# Editing a minibinder against a gp6-like head-tail connector protein

The target is a *Piscirickettsia* protein of the phage gp6-like head-tail connector family, possibly just one domain of it.

Target sequence: MIDLTRLKSHLRIEDHSEDDYLEFILAAALQAAEDYLDRVIVNNTDDLEAIENSVLINKSIEIAILMSAGHFYENRESTSTLTVKEVPMSTHFLLNPHRYLSV

The starting design, an 86-residue minibinder: SIHMTEEEVQKVKERLLRVVQEDNNKKAIKMVRRIMKEVPMPDELEDLFNELIEALEEGDENETLDIMIEIFELLGRLLMAALAAQ

Folding the sequences together gives this model.
Amino acid sequence: MIDLTRLKSHLRIEDHSEDDYLEFILAAALQAAEDYLDRVIVNNTDDLEAIENSVLINKSIEIAILMSAGHFYENRESTSTLTVKEVPMSTHFLLNPHRYLSV
Amino acid sequence: SIHMTEEEVQKVKERLLRVVQEDNNKKAIKMVRRIMKEVPMPDELEDLFNELIEALEEGDENETLDIMIEIFELLGRLLMAALAAQ
Repeated sequence: MIDLTRLKSHLRIEDHSEDDYLEFILAAALQAAEDYLDRVIVNNTDDLEAIENSVLINKSIEIAILMSAGHFYENRESTSTLTVKEVPMSTHFLLNPHRYLSV
Repeated sequence: SIHMTEEEVQKVKERLLRVVQEDNNKKAIKMVRRIMKEVPMPDELEDLFNELIEALEEGDENETLDIMIEIFELLGRLLMAALAAQ
């Protein structure tokens, strides 16, 4: 699963001043992806089998999460009262093949 | 070679998505080279695809994904430019 170190590497962030905020952003990006999929993203086959609407994490989902996190991070200052926790439209083609009840 | 049509952008996106799902890096490189041969693209996109091939050759999974993200983001901008030209 994507961790803080991976997100910071993707965003080219080397200091630690925003770590708590970046953890929040990463959690928001994961939740936004799960909301779009209407599925729970899991990282192992035991959870995949145990959770009916789950999907195993893959490269397409990982890219979508990183793109979403990057968008959330870059837009954090645009509105202080409106935090959009939806995946950007640009990620839809990565996520659509994995949506629940879709084939 | 400077402008991509909406159709060309969507074709590249669809083919790159197949590259994303390919676990064999040697096969992924062949797929990328085919995209570059079959679809005319601006220099910036071509440069990113060449960087992608290099990352795949090195087996650097994180760099590979980061470059794929850059390409998808550029394709989004190219799509908006193609639609605006209508």

The site lies on the target's helices. It has a hydrophobic surface made of I63, L66, M67, F93 and L94, along with polar and charged residues that include R6, H10, K59, S60, E62 and S90. The binder meets it with helices 1 and 4 and a loop.

All structures and binding changes here are computational predictions, not experimental observations. Each mutant is made from, and compared with, the best design so far, which we call the current lead.

## I69L

In this binder, I69L sharply reduces predicted binding. I69 on helix 4 sits against target H10, I63, L66 and M67, and leucine keeps those neighbours, but binder D66 loses its hydrogen bond to target H10. Moving the side chain's branch point may disturb the fit around that histidine, although the contact change is small for such a loss. We keep isoleucine.

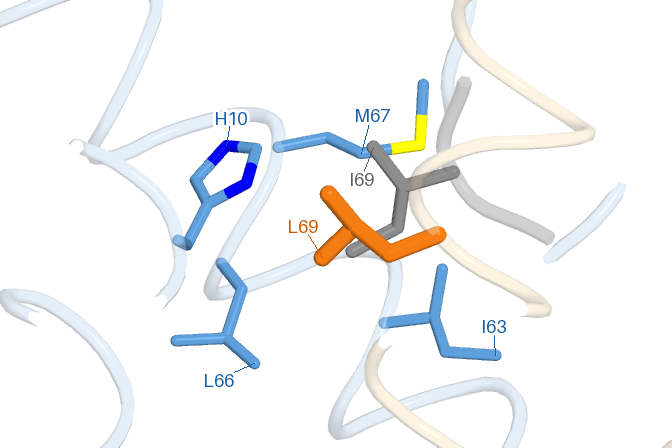
I69L beside target H10, I63, L66 and M67, with the old side chain gray, the new one orange and target residues blue. Throughout, dashed lines are the polar contacts of just the one model drawn; a bond that most other predictions lack is treated as absent in the text.

## V20I

When V20I is applied, binding is expected to weaken. V20 on helix 1 nestles against target K59, S60 and I63, whereas isoleucine, despite its extra carbon, loses S60. The spot seems to suit the smaller side chain, and valine stays.

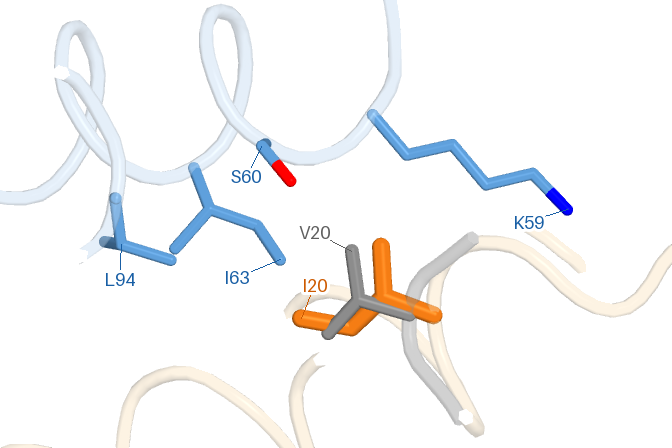
V20I with target K59, S60, I63 and L94.

## N62F

The N62F mutant gives a predicted loss of affinity. N62 on helix 4 hydrogen-bonds to target R6 through both backbone and side chain. Phenylalanine still leans on the arginine but makes neither bond, and binder V20 and L65 lose touch with target S60 and K59, respectively. A ring is apparently a poor substitute for a polar partner, so we drop the edit.

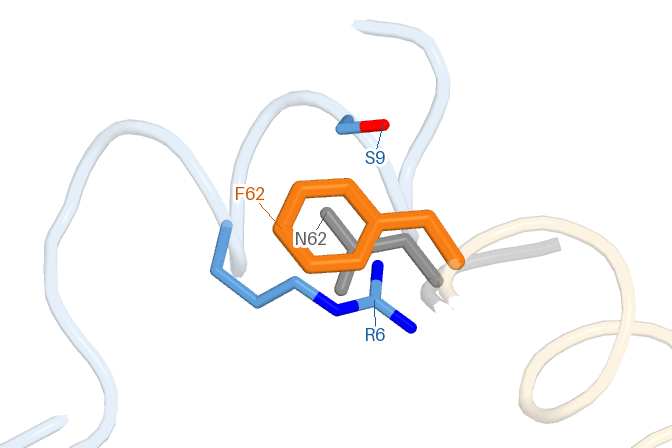
N62F with target R6 and S9.

## D66E + E73R

Modelled binding after D66E + E73R is much reduced. On helix 4, D66 forms a salt bridge with target R6 and a hydrogen bond with H10; the longer glutamate keeps the histidine but loses the bridge. Binder position 73 only grazes the target before and after. The lost bridge is a plausible cause, though this pair cannot apportion the damage. Neither edit is kept.

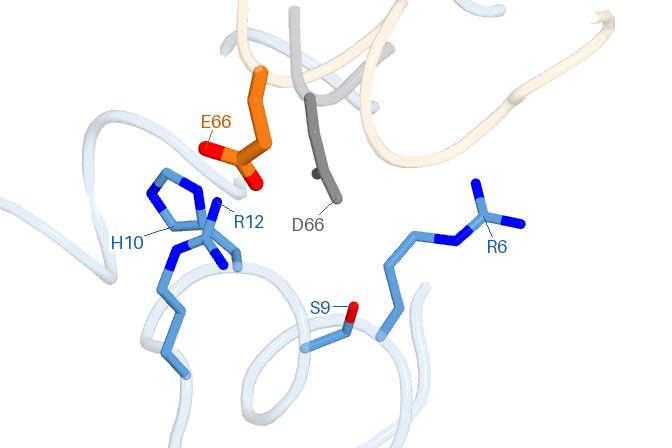
D66E with target R6, S9, H10 and R12.

## K13H + F72E

Against the current lead, K13H + F72E ranks far lower for predicted binding. K13 on helix 1 rests on target F93, while F72 on helix 4 covers target I63, M67, F93 and L94. The mutant cannot be placed reliably on the target, so we have no new contacts to read. Burying a carboxylate in that greasy patch would probably be costly. Both edits are discarded.

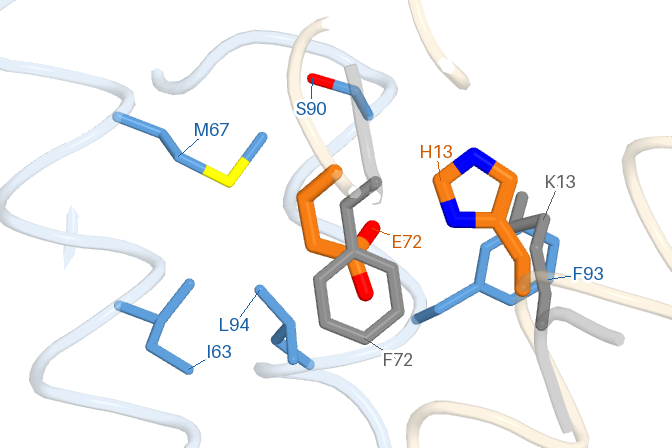
F72E and K13H with target I63, M67, S90, F93 and L94.

## K13V + V20N

In this binder, K13V + V20N reduces predicted binding. Valine at 13 still touches target F93. Asparagine at 20 stays against target K59 and hydrogen-bonds to S60, but gives up I63, as does binder F72. The new bond may not repay the lost hydrophobic cover, and the current lead stands.

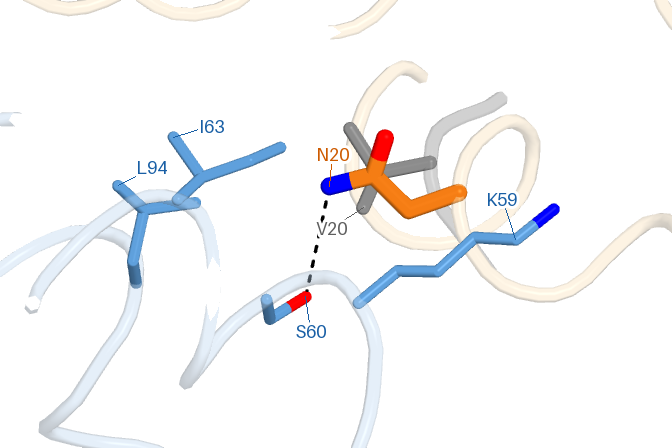
V20N with target K59, S60, I63 and L94.

## V20E + Q21S

With V20E + Q21S applied, binding is expected to weaken greatly. Glutamate at 20 forms a salt bridge with target K59 but leaves S60 and I63, and serine at 21 loses the glutamine's hydrogen bond to target S60. The binder shifts, and its N62 loses part of its hold on target R6. An attractive charge pair seems unable to offset the wider disruption, so we keep neither edit.

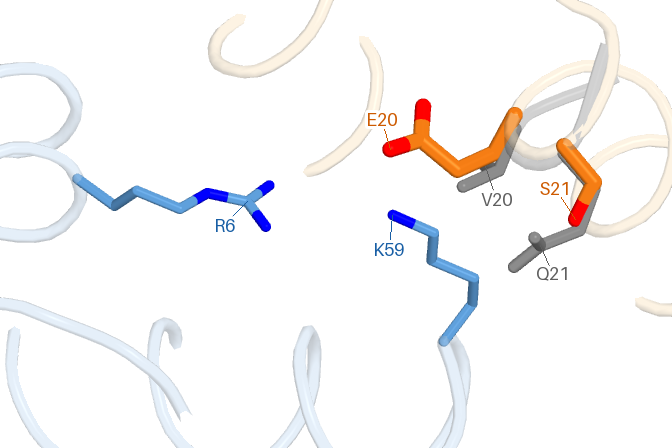
V20E and Q21S with target R6 and K59, the old binder overlaid on the new pose.

## N62A + L65M

The N62A + L65M mutant shows a predicted affinity loss. Alanine at 62 retains only the backbone hydrogen bond to target R6. On the same helix, L65 lies against target K59 and I63, while methionine keeps I63 and trades K59 for E62 and L66. The thinner grip on R6 echoes N62F, but either edit could be responsible, and both are dropped.

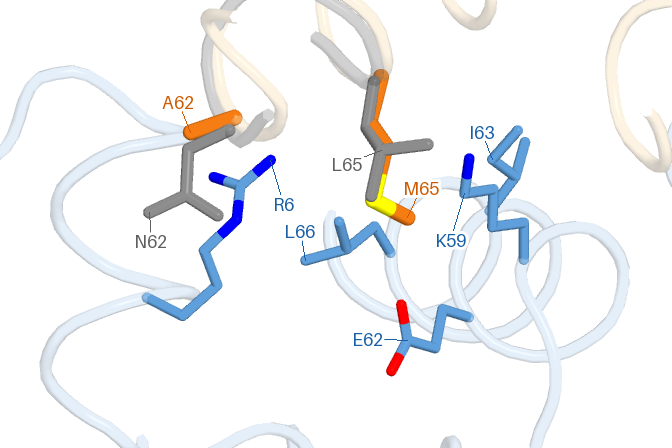
L65M and N62A with target R6, K59, E62, I63 and L66.

## R18G

Modelled binding after R18G is improved. Position 18 on helix 1 makes no lasting contact with the target as either residue, and binder L17 and F72 actually lose contact with target L94. The contacts do not explain the gain. R18G is carried forward into the current lead.

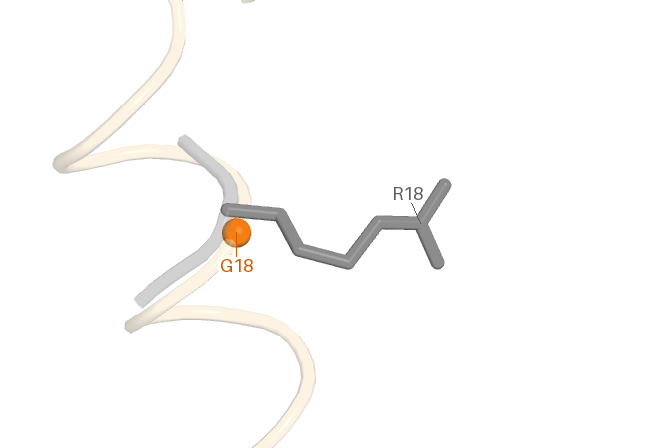
R18G, with no target residue near enough to draw.

## D66N + I69V

Compared with the current lead, D66N + I69V ranks far lower for predicted binding. Neutral asparagine at 66 hydrogen-bonds to target S9 and still touches H10, but forfeits the R6 salt bridge and the H10 hydrogen bond. The shorter valine at 69 no longer reaches target M67. Lost charge and lost bulk may both contribute, and neither edit survives.

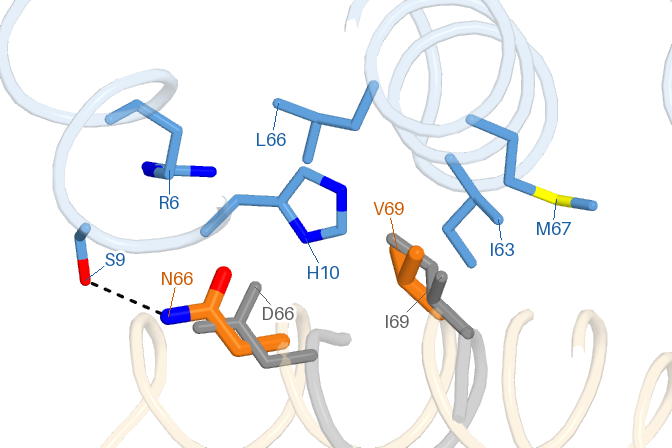
I69V and D66N with target R6, S9, H10, I63, L66 and M67.

## F72I

In this binder, F72I boosts predicted binding. In the current lead, the phenylalanine touches target I63 and F93; isoleucine settles among M67, F93 and L94. Binder L17 also regains target L94, and V20 adds a backbone hydrogen bond to target K59. A more compact hydrophobe may let both helices seat better. F72I joins R18G in the current lead.

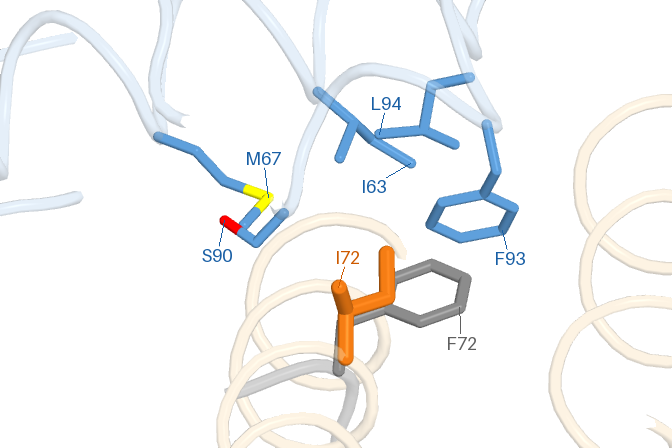
F72I with target I63, M67, S90, F93 and L94.

## E73L + G76D

When E73L + G76D is applied, binding is expected to strengthen. Leucine at 73 merely brushes target M67, as the glutamate does. Further along helix 4, aspartate at 76 reaches target S90, where glycine offers no consistent contact. That added contact may help, as may replacing a flexible glycine in a helix, but neither edit is tested alone. Both enter the current lead.

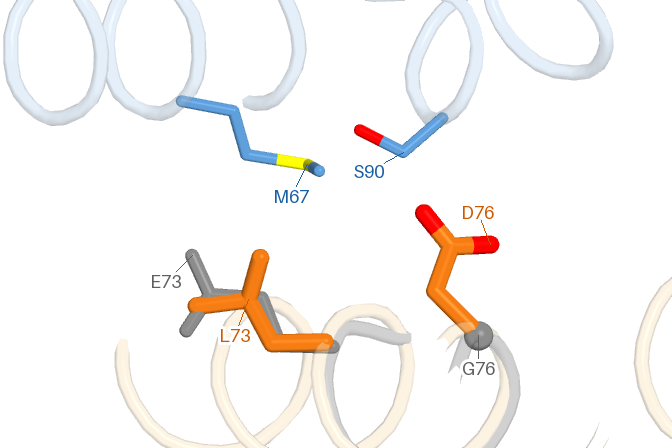
E73L and G76D with target M67 and S90.

## L65I + D66K

The L65I + D66K mutant has about the same predicted affinity as the current lead. Lysine at 66 loses the bonds to target R6 and H10 and sits near the like charge of R12, while isoleucine at 65 moves from target K59 and I63 to R6. Binder E61 and E70 form new salt bridges to target R6 and R12, respectively, which may compensate. The pair is not adopted.

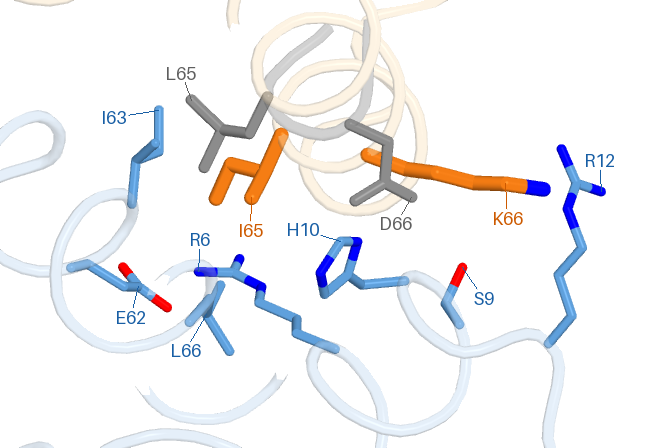
L65I and D66K with target R6, S9, H10, R12, E62, I63 and L66.

## L17D + L65E

Modelled binding after L17D + L65E is greatly reduced. On helix 1, aspartate at 17 keeps target F93 and hydrogen-bonds to S60 but loses L94. Glutamate at 65 abandons target K59 and I63 for L66 and a salt bridge with R6. The new polar bonds probably cannot pay for putting charges where leucines cover hydrophobic surface. Both leucines stay.

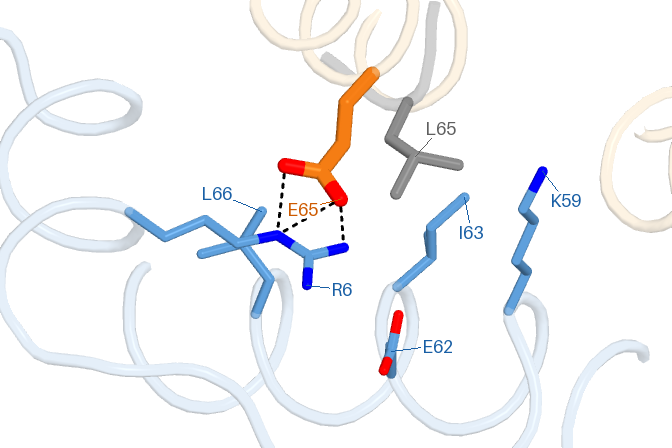
L65E with target R6, K59, E62, I63 and L66.

## D66E

Set against the current lead, D66E alone ranks lower for predicted binding. This time glutamate preserves both the salt bridge to target R6 and the hydrogen bond to H10, but binder N62 loses its backbone bond to R6. The extra methylene seems to upset the arrangement around the arginine even with the charge intact. We keep aspartate.

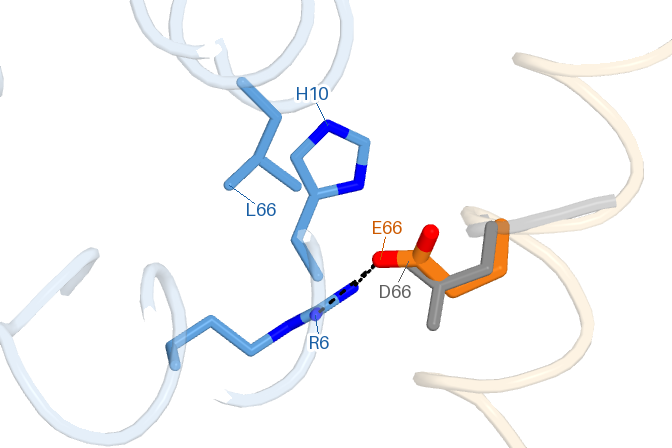
D66E with target R6, H10 and L66.

## N62D

In this binder, N62D leaves predicted binding essentially unaltered. Aspartate keeps the backbone bond and close contact with target R6, and a salt bridge replaces the side-chain hydrogen bond. Either small polar residue appears to satisfy the arginine, and the current lead retains asparagine.

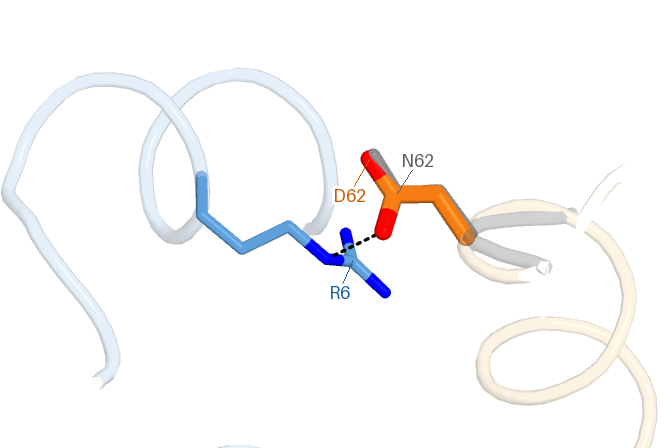
N62D with target R6.

## D23N

With D23N applied, binding is expected to stay about the same. The binder's loop residue D23 forms a salt bridge with target K59, which asparagine only skims. Perhaps water competes well enough for these charges that the bridge is worth little. The edit is not taken up.

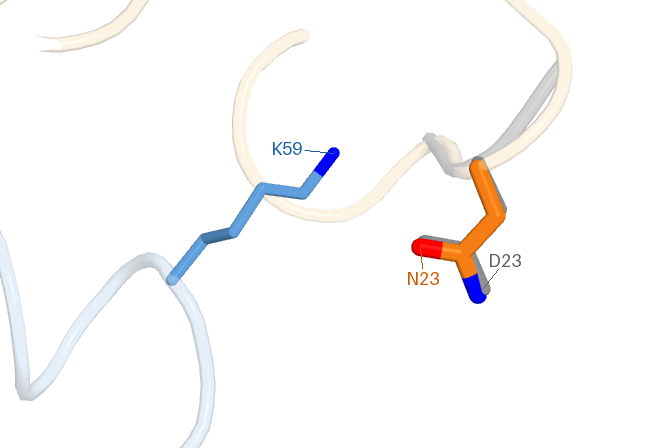
D23N with target K59.

## L65I + I72V

The L65I + I72V mutant comes out roughly level in predicted affinity. Isoleucine at 65 exchanges target K59 and I63 for E62, and valine at 72 holds target M67 and F93 but loses L94. Binder L73 closes onto target M67, possibly making up some of the difference. The current lead is unchanged.

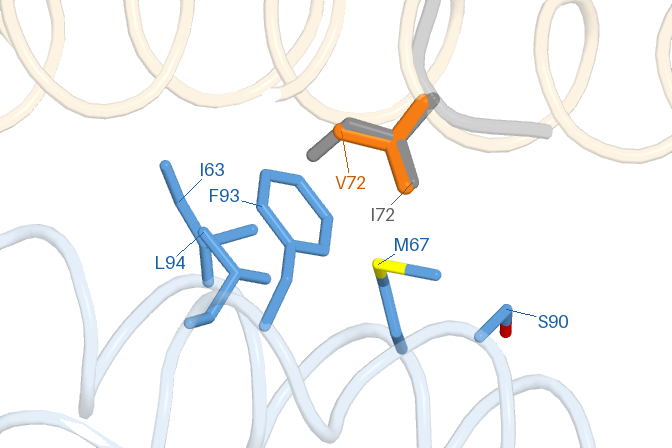
I72V with target I63, M67, S90, F93 and L94.

## D66Y

Modelled binding after D66Y is sharply reduced. Tyrosine lies against target H10 and R12 and hydrogen-bonds to R12, but the aspartate's bonds to R6 and H10 are gone. Binder N62 and V20 also lose their backbone bonds to the target. Binder E61 picks up target R6, as in the lysine mutant, yet here that seems insufficient, perhaps because of the ring's bulk. Aspartate stays.

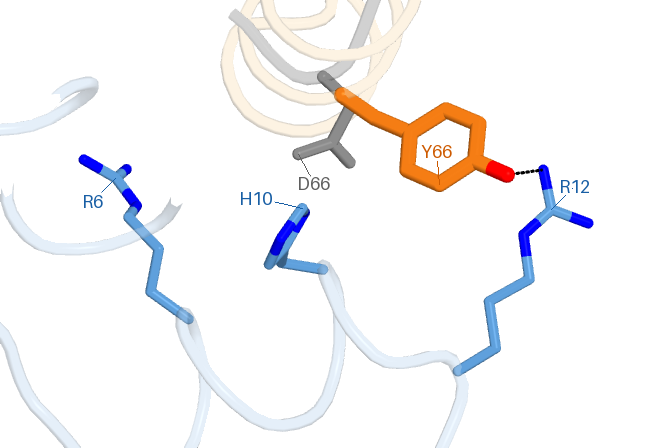
D66Y with target R6, H10 and R12.

## The resulting design and what the target wants

The best design overall is R18G + F72I + E73L + G76D. Its predicted binding is far better than that of the starting design, and its interface is modelled with confidence.

Final sequence: SIHMTEEEVQKVKERLLGVVQEDNNKKAIKMVRRIMKEVPMPDELEDLFNELIEALEEGDENETLDIMIEIILLLDRLLMAALAAQ

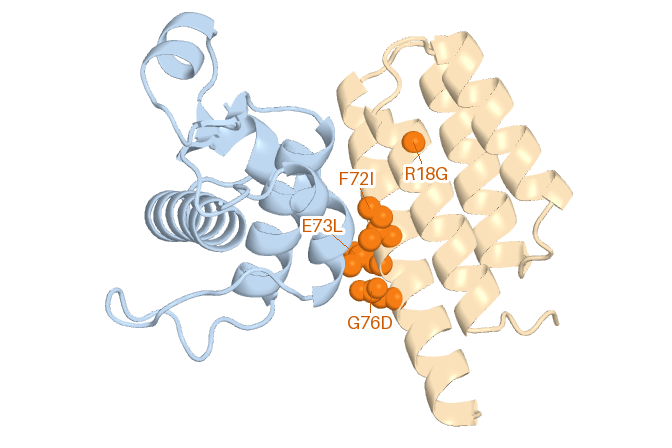
The whole final complex, with the target pale blue, the binder pale orange and side chains that differ from the start as orange spheres.

The predictions favor a hydrophobic binder face, built from L17, V20, L65, M68, I69 and I72, over target I63, L66, M67, F93 and L94. Shape matters within that face: valine beats isoleucine at 20, isoleucine far outdoes leucine at 69, and isoleucine beats phenylalanine at 72. Isoleucine at 65 with valine at 72 is tolerated.

Beside target R6 and H10, the predictions favor short polar side chains on the binder: asparagine or aspartate at 62, and aspartate at 66. The only replacement at 66 to break even is lysine, paired with L65I and accompanied by new salt bridges elsewhere. The bridge from binder D23 to target K59 looks dispensable. Glycine at 18 is favored for reasons the contacts leave open, and L73 and D76 are favored as a pair.

The changes to avoid, as modelled, are aromatic rings at binder positions 62 and 66, and acidic or polar residues in the hydrophobic face. Every mutant with a carboxylate at 17, 20, 65 or 72 is predicted to bind far worse, even when it gains a salt bridge, although each of those also carries a second edit.